The starting design is a 78-residue minibinder set against a 2'-5' RNA ligase from Actinomycetes, possibly just one domain of the enzyme.

Target sequence: MVQSVELVLDARLDAGVREEWALLLEAGLPSQARHTGASNAPHVTLGVAGTVDESAERALADVHYGSSEPLRLGGLLVFPGRTSVVSRAVVPTAGLLEIHRSVDAALEGLPGRPPTTAPGAWTPHVTLARRLDAGQLAAALALLADRPRELVGTIRCGRRWDADARATWDVGTVA

Starting binder: GKRRRADPDRFPDVKELFDYYKDRLKEAKKALVFPYEDGRFIVIFYDDGEYLEEEAPAEEVADVLAVVANDDDDDDYF

Predicted starting complex, target first:
């Protein structure tokens, strides 16, 4: 049902995010580390569609997912509600926004495009935890308080996720 | 903590994120939250026509953000 295109973090950023996932998990809190599949990795969702046809797959493979600017994970972006999502906000550099626009163009016209990934509406982030109640949010923030204000690294590659097939694969170029 | 108009010039990363995210904080009802001194946080959010900030300890952040809590939506966020 859900098809996505993601940025995969370099080893330094991946490890930094996984340290934050582990802090939360080891404290008994919700954490993305609860997912044990080999495809579970820190990432930035660039775009989403209900289906990706062969033409769009080829277009996504031709996208350049790299930038001369570093990938910077800034402070927290929190989506509050009955339960909250805690994520790191990604600094929206010109290079990052260009990558996003290229992916959006490759997915143009496909069904099932959420408005939250459209240019102008997109809030790039790396999820740390979902479904935190108020007490869990407080506990998560307390554990994260001493973490660096920014995590800095580079993009490793683009990546496709096919939720129907439960499959993932690297796409595109970064050099 | 005491609510005041957001001051995006406090830190370079706050300004960079705020300048991009501000309109999106309003529309998507979300907040920027930054670690600060002594385990406290700076919380930046949109409410009632203004971009506000408040310094709060971890246990109070959910209360600060009650004004921006999302309605449920049938679609998943990614």
């Amino acid at each position: 049902m859900v098809q996505s295109v993601e940025l995969v973090l370099d080893a330094r950023l991946d490890a930094g995010v996984r340290e934050e996932w582990a802090l939360l998990l080891e404290a008994g809190l919700p954490s993305q580390a609860r997912h044990t599949g080999a495809s579970n990795a820190p990432h930035v969702t660039l775009g989403v569609a209900g289906t990706v046809d062969e033409s769009a797959e080829r277009a996504l493979a031709d996208v350049h997912y790299g930038s001369s600017e570093p990938l910077r994970l800034g402070g927290l972006l929190v989506f509050p509600g009955r339960t909250s999502v805690v994520s790191r906000a990604v600094v929206p550099t010109a290079g990052l926004l260009e990558i996003h626009r290229s992916v959006d163009a490759a997915l143009e016209g496909l069904p099932g495009r959420p408005p939250t990934t459209a240019p102008g509406a997109w809030t790039p982030h790396v999820t740390l935890a979902r479904r935190l109640d108020a007490g869990q949010l407080a506990a998560a923030l307390a554990l994260l308080a001493d973490r660096p204000r920014e995590l800095v690294g580079t993009i490793r590659c683009g990546r496709r996720w096919d939720a129907d097939a439960r499959a993932t694969w690297d796409v595109g170029t970064v050099a | 903590g005491k609510r005041r108009r957001a001051d995006p010039d406090r830190f370079p990363d706050v300004k960079e994120l705020f300048d991009y995210y501000k309109d999106r904080l309003k529309e998507a009802k979300k907040a920027l939250v930054f670690p600060y001194e002594d385990g406290r946080f700076i919380v930046i959010f949109y409410d009632d026509g203004e971009y506000l900030e408040e310094e709060a300890p971890a246990e109070e952040v959910a209360d600060v953000l009650a004004v921006v809590a999302n309605d449920d939506d049938d679609d998943d966020y990614f």

Every structure and every change in binding described here comes from computation, not measurement.

The binder's first strand pairs with the target's edge strand at Leu76 and Val78. Its first helix lies across target Ala89, Val91 and Pro92, and its second meets the target helix bearing Leu141. An acidic tail ends in binder Phe78, near target Val48. Each design below swaps binder residues in the running best, initially this sequence.

## Design 1

How do Phe41Met and Tyr77Pro fare? The design scores level with the start, which stays the running best. Met41 covers target Leu141 and Ala145 as phenylalanine did, so a flexible hydrophobic chain seems acceptable. Tyr77 only grazed target Arg130, while Pro77 meets target Phe79 and Thr116 without net benefit.

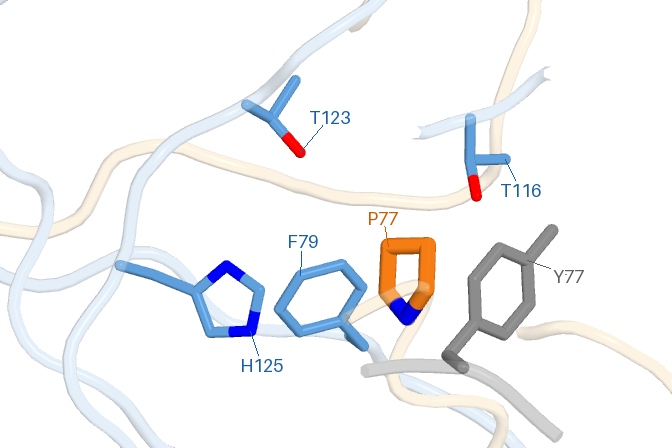
Tyr77Pro near target Phe79 and Thr116, with the old side chain gray, the new one orange and target residues blue. Dashes in these pictures mark polar contacts in a single prediction; the discussion ignores those that don't recur across predictions.

## Design 2

What about Ala31Glu, Phe41Glu and Ala69Ile? They score far below the running best, with no reliable placement on the target. Binder Ala31 paired with target Val78, Phe41 covered Leu141, and Ala69 skimmed Pro80. Burying two carboxylates against nonpolar surface is plausibly costly.

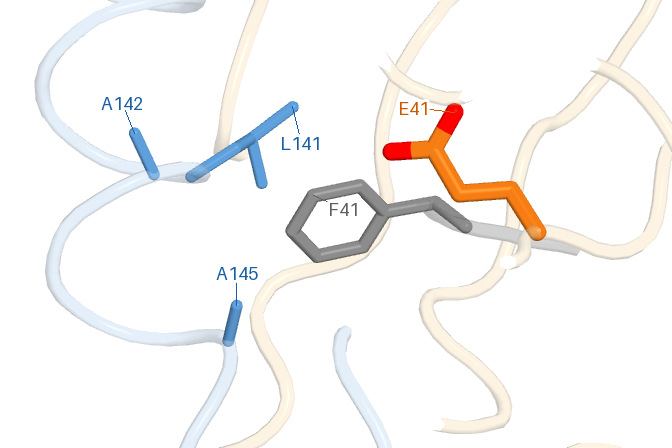
Phe41Glu, laid onto the earlier pose, beside target Leu141, Ala142 and Ala145.

## Design 3

Do Glu16Arg and Ala31Met help? The pair falls far below the running best, and its position is uncertain. Arginine replaces the salt-bridge partner of target Arg72 with a like charge, while methionine adds bulk to the paired strand. Either could contribute.

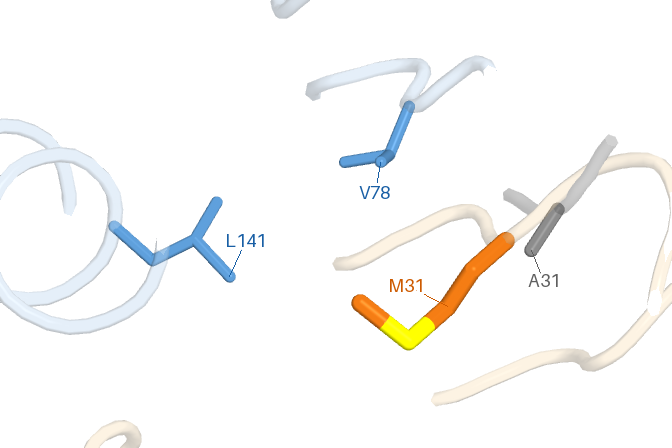
Ala31Met with target Val78 and Leu141.

## Design 4

What follows from Ala31Phe and Val68Pro? The score lands far below the running best, without a dependable pose. A ring may crowd the pairing with target Val78. Binder Val68 only brushed target Pro80, but proline lacks a backbone NH and could disturb the helix there.

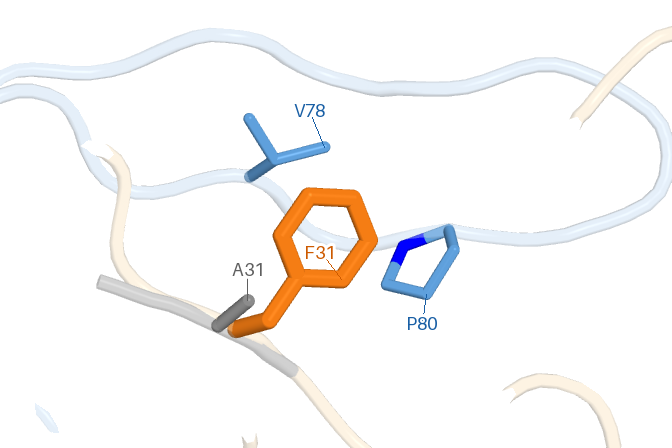
Ala31Phe with target Val78 and Pro80.

## Design 5

How do Val33Ile and Glu59Phe compare? They score far below the running best, and the complex is poorly defined. Binder Val33 bonded to target Leu76's backbone and nestled against Val78 and Leu141, where an extra carbon may not fit. Glu59 hardly reached target Ala138, though its swap cannot be excluded as the cause.

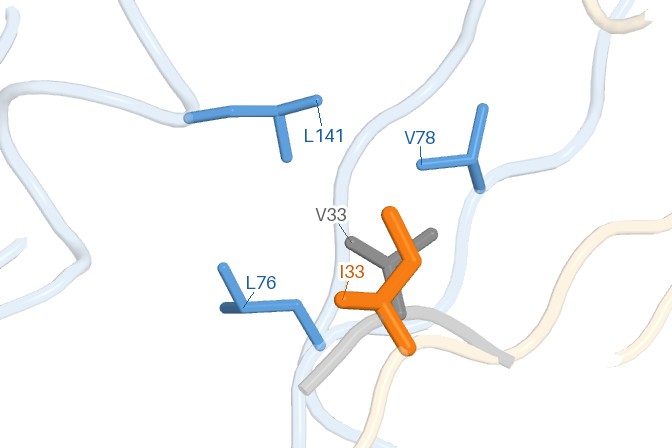
Val33Ile among target Leu76, Val78 and Leu141.

## Design 6

What happens with Arg24Ser and Phe78Ala? The design scores about even with the running best and is not kept. Ser24 gives up arginine's hydrogen bonds to target Gly120 and Trp122, and binder Ala78 loses the ring's packing on target Val2, Thr45, Val48 and Pro114. Both long side chains appear dispensable.

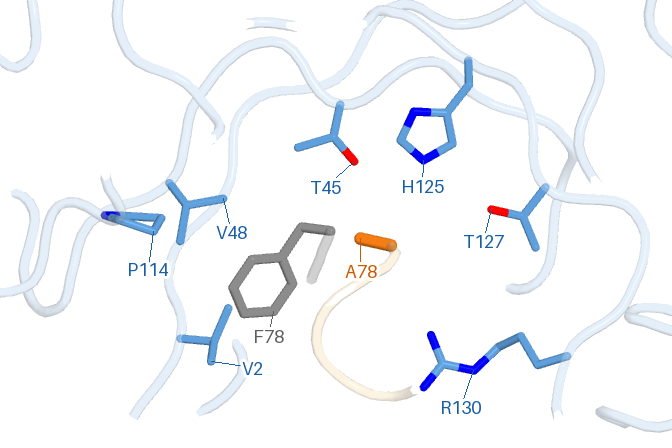
Phe78Ala near target Val2, Thr45, Val48 and Pro114.

## Design 7

And Asp13His, Leu32Gln and Phe78Leu? Together they score far below the running best, leaving no trustworthy pose. Histidine removes the acid facing target Arg149, and glutamine puts a polar group where leucine lay against target Leu77. These seem likelier causes than Leu78, since alanine was tolerated there.

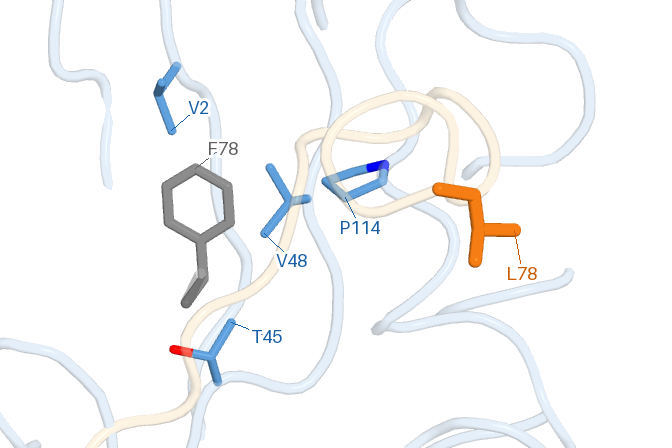
Phe78Leu, laid onto the earlier pose, near target Val2, Thr45, Val48 and Pro114.

## Design 8

Where do Glu16Arg, Tyr20Phe and Lys30Phe land? They roughly tie with the running best, which stands. Binder Arg16 sits near like-charged target Arg72 but finds a salt bridge with target Glu150. Both phenylalanines keep their predecessors' packing while losing hydrogen bonds, to target Trp122 and Thr123 respectively. Tolerance of Arg16 here shifts suspicion in design 3 toward Met31.

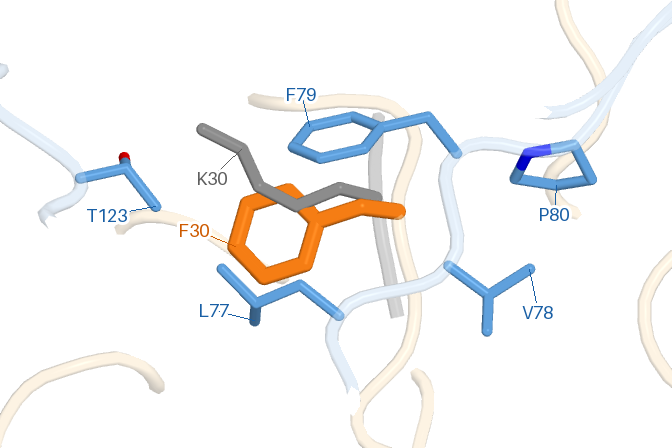
Lys30Phe beside target Leu77, Phe79 and Thr123.

## Design 9

What do Asp13Glu, Glu59Ile and Leu65Ala bring? A score far below the running best, with placement unresolved. Position 13 keeps its charge for target Arg149, and position 59 made little contact. Binder Leu65, however, covered target Val78 and Pro80, and alanine may leave a hollow.

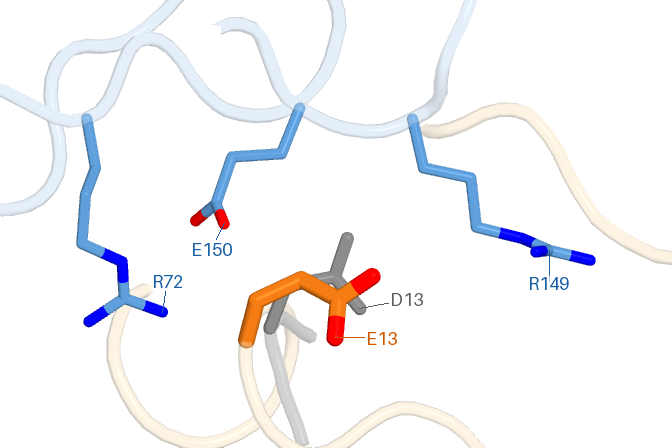
Asp13Glu near target Arg72, Arg149 and Glu150.

## Design 10

How about Ala62Ser with Leu65Val? This design scores far below the running best and has no convincing pose. Serine brings a hydroxyl to the nonpolar contact with target Ala134. Valine is shorter than leucine and less comfortable in a helix, so it may fail to cover target Val78 and Pro80.

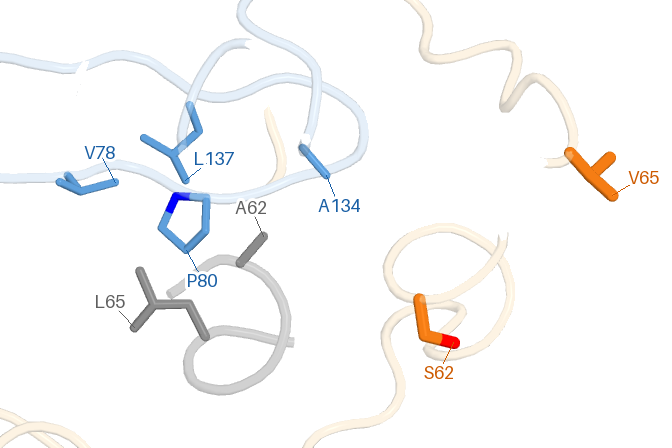
Leu65Val and Ala62Ser, laid onto the earlier pose, with target Val78, Pro80, Ala134 and Leu137.

## Design 11

Do Phe41His and Tyr77Phe change things? The score drops far below the running best, and no clear arrangement emerges. Binder Tyr77 had little contact to lose. Histidine is the likelier problem, being more polar than phenylalanine or methionine against target Leu141 and Ala145.

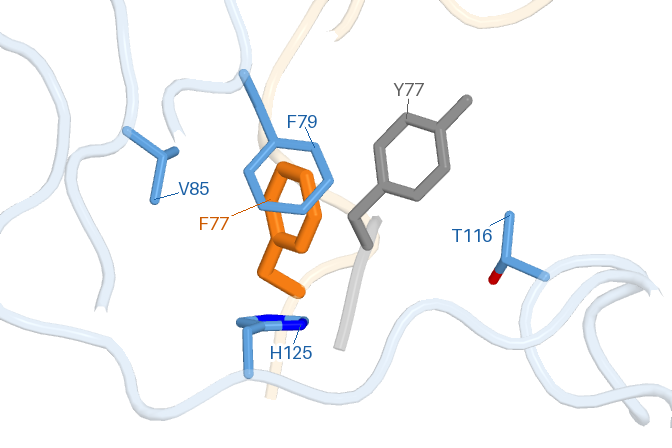
Tyr77Phe near target Phe79, Val85, Thr116 and His125.

## Design 12

What comes of Arg24Ser with Asp74Pro? The design scores above the running best and replaces it. Ser24 again sheds arginine's hydrogen bonds. Binder Asp74 had no stable contact, whereas Pro74 rests on target Phe79, and binder Asp72 gains a backbone bond with target Arg82. Proline may steady the tail, though neither swap is tested alone.

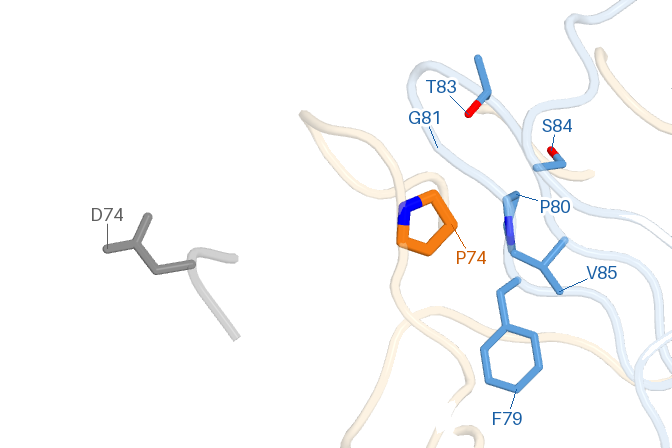
Asp74Pro, with the old binder laid onto the new pose, near target Phe79, Pro80 and Val85.

## Design 13

How do Glu16Asn and Ala31Met do? They score far below the new running best. Neutral Asn16 loses the salt bridge to target Arg72 and the contact with Val91. Met31 keeps its backbone bond and adds packing on target Val78, but binder Leu65 loses that residue and Asn70 loses its backbone pairing with target Pro80. Methionine may be displacing its neighbours.

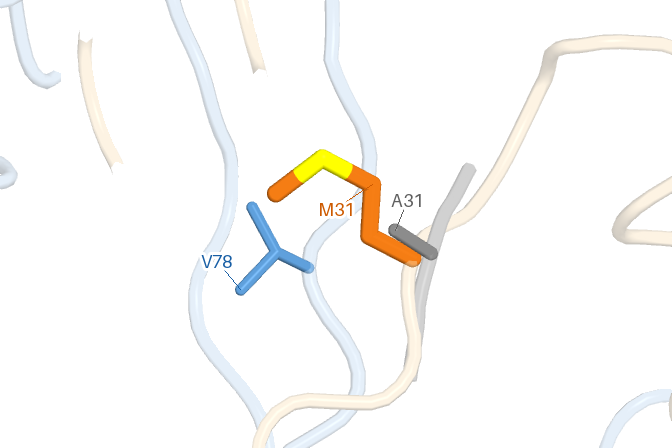
Ala31Met against target Val78.

## Design 14

What about Asp13Glu, Lys30Ala and Tyr51Trp? The trio scores above the running best and is carried forward. Glu13 preserves the salt bridge with target Arg149. Ala30 keeps lysine's contact with target Phe79 but not Leu77, and position 51 has no steady target contact before or after. Binder Ser24 gains a hydrogen bond to target Trp122, but the contacts do not single out a cause.

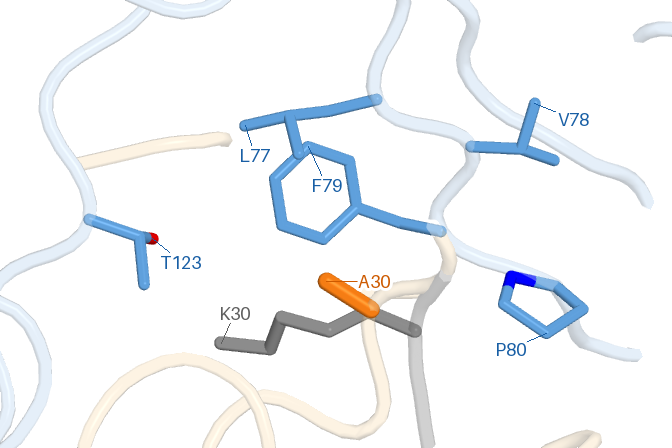
Lys30Ala near target Leu77, Phe79 and Thr123.

## Design 15

How do Ala31Ser, Pro35Trp and Val61Leu compare? The design scores below the running best. Ser31 still pairs with target Val78, and Leu61 still meets target Leu141. Trp35 extends proline's contact with target Ala145 to Gly75, Leu76, Arg88 and Arg149. More contact evidently does not guarantee better predicted binding, and the loss remains unexplained.

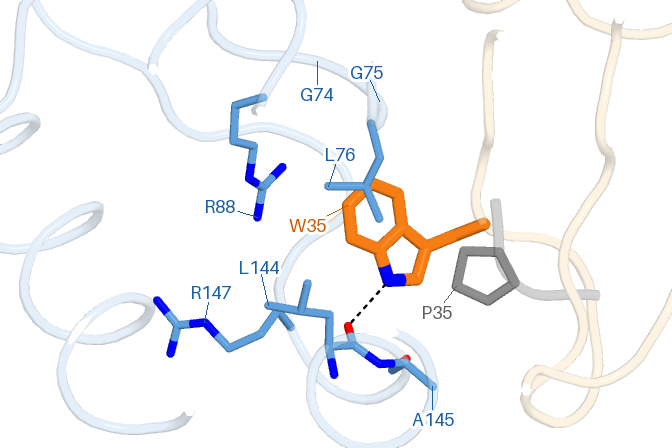
Pro35Trp among target Gly75, Leu76, Arg88 and Ala145.

## Design 16

Do Asp19Glu and Asp72Glu matter? The score is essentially unchanged, so the running best stays. Binder position 19 remains off the interface. Binder Glu72 keeps the backbone bond with target Arg82 but loses aspartate's salt bridge, which apparently contributes little.

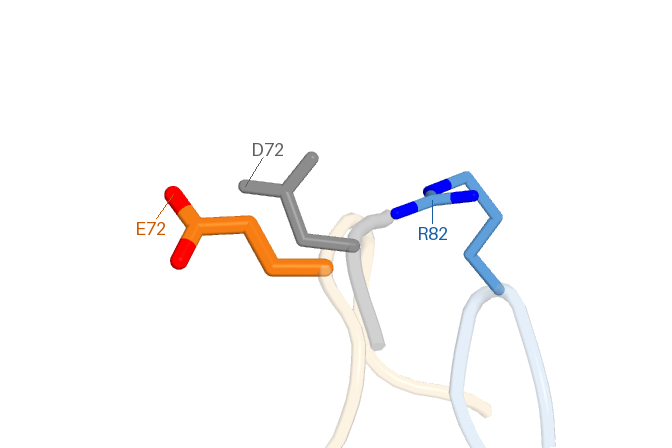
Asp72Glu beside target Arg82.

## Design 17

What do Ala30Val and Val61Arg do? They score far below the running best, with no credible pose. Binder Val61 lay on target Leu141, an unwelcoming surface for a long, charged chain. Position 30, beside target Phe79, has accepted larger residues, though valine's branching could also matter.

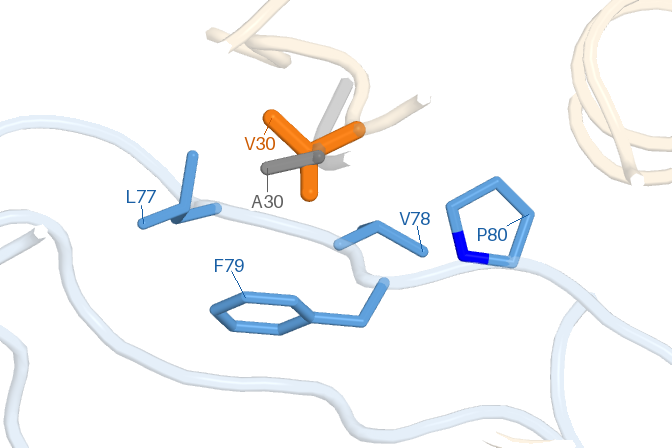
Ala30Val near target Leu77, Val78, Phe79 and Pro80.

## Design 18

How do Ser24Trp and Pro74Asn fare? The pair scores below the running best. Trp24 spreads over target Leu97 and Gly120 through Thr123 but loses serine's hydrogen bonds, and binder Leu25 loses target Leu77 and Thr123. Asn74 trades proline's packing on target Pro80 and Val85 for hydrogen bonds to the target backbone. Crowding or a looser tail could be responsible.

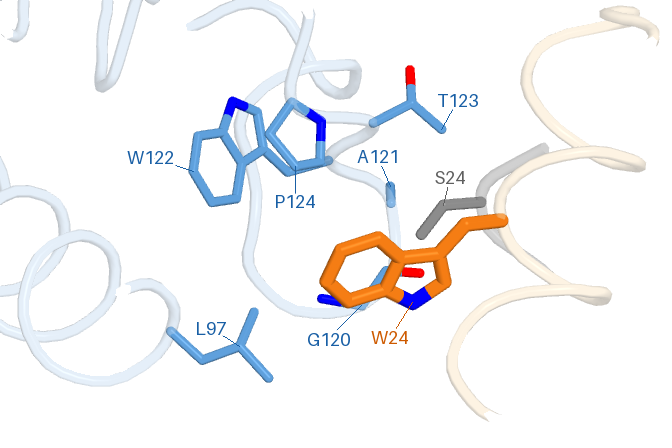
Ser24Trp beside target Leu97, Gly120, Trp122 and Thr123.

## What this target wants

Design 14 is the overall best. It scores above the start, has a confidently predicted interface, and carries Asp13Glu, Arg24Ser, Lys30Ala, Tyr51Trp and Asp74Pro.

Final binder: GKRRRADPDRFPEVKELFDYYKDSLKEAKAALVFPYEDGRFIVIFYDDGEWLEEEAPAEEVADVLAVVANDDDPDDYF

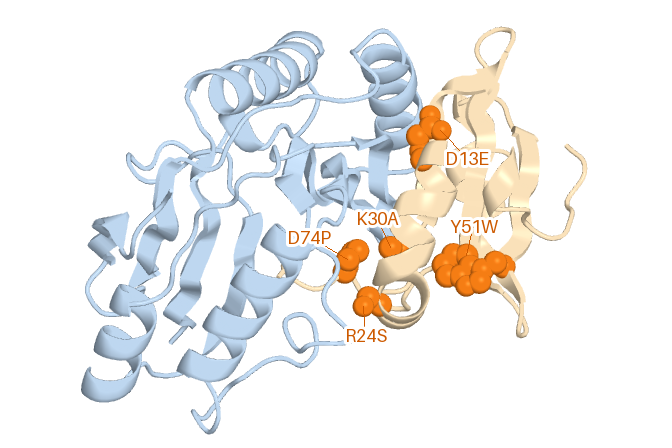
The final complex, with the target pale blue, the binder pale orange and side chains that differ from the start as orange spheres.

The predictions favor a strand paired with target Leu76 and Val78, using binder Ala31, Leu32 and Val33. Around it they favor nonpolar cover: phenylalanine or methionine at binder position 41 and valine at 61 against target Leu141, and leucine at 65 against target Val78 and Pro80.

On the binder's first helix, they favor an acid at 13 facing target Arg149, a long charged residue at 16, and aromatic rings at 20 and 21 near target Pro92. Serine suffices at 24 and alanine at 30. In the tail, proline at 74 suits target Phe79, while the terminal ring appears optional.

The predictions disfavor enlarging binder position 31, shrinking 65, and putting polar or charged groups at 32, 41 or 61. Because swaps always came in groups, these preferences are inferences, best supported at positions 31, 41 and 65, where the pattern repeats.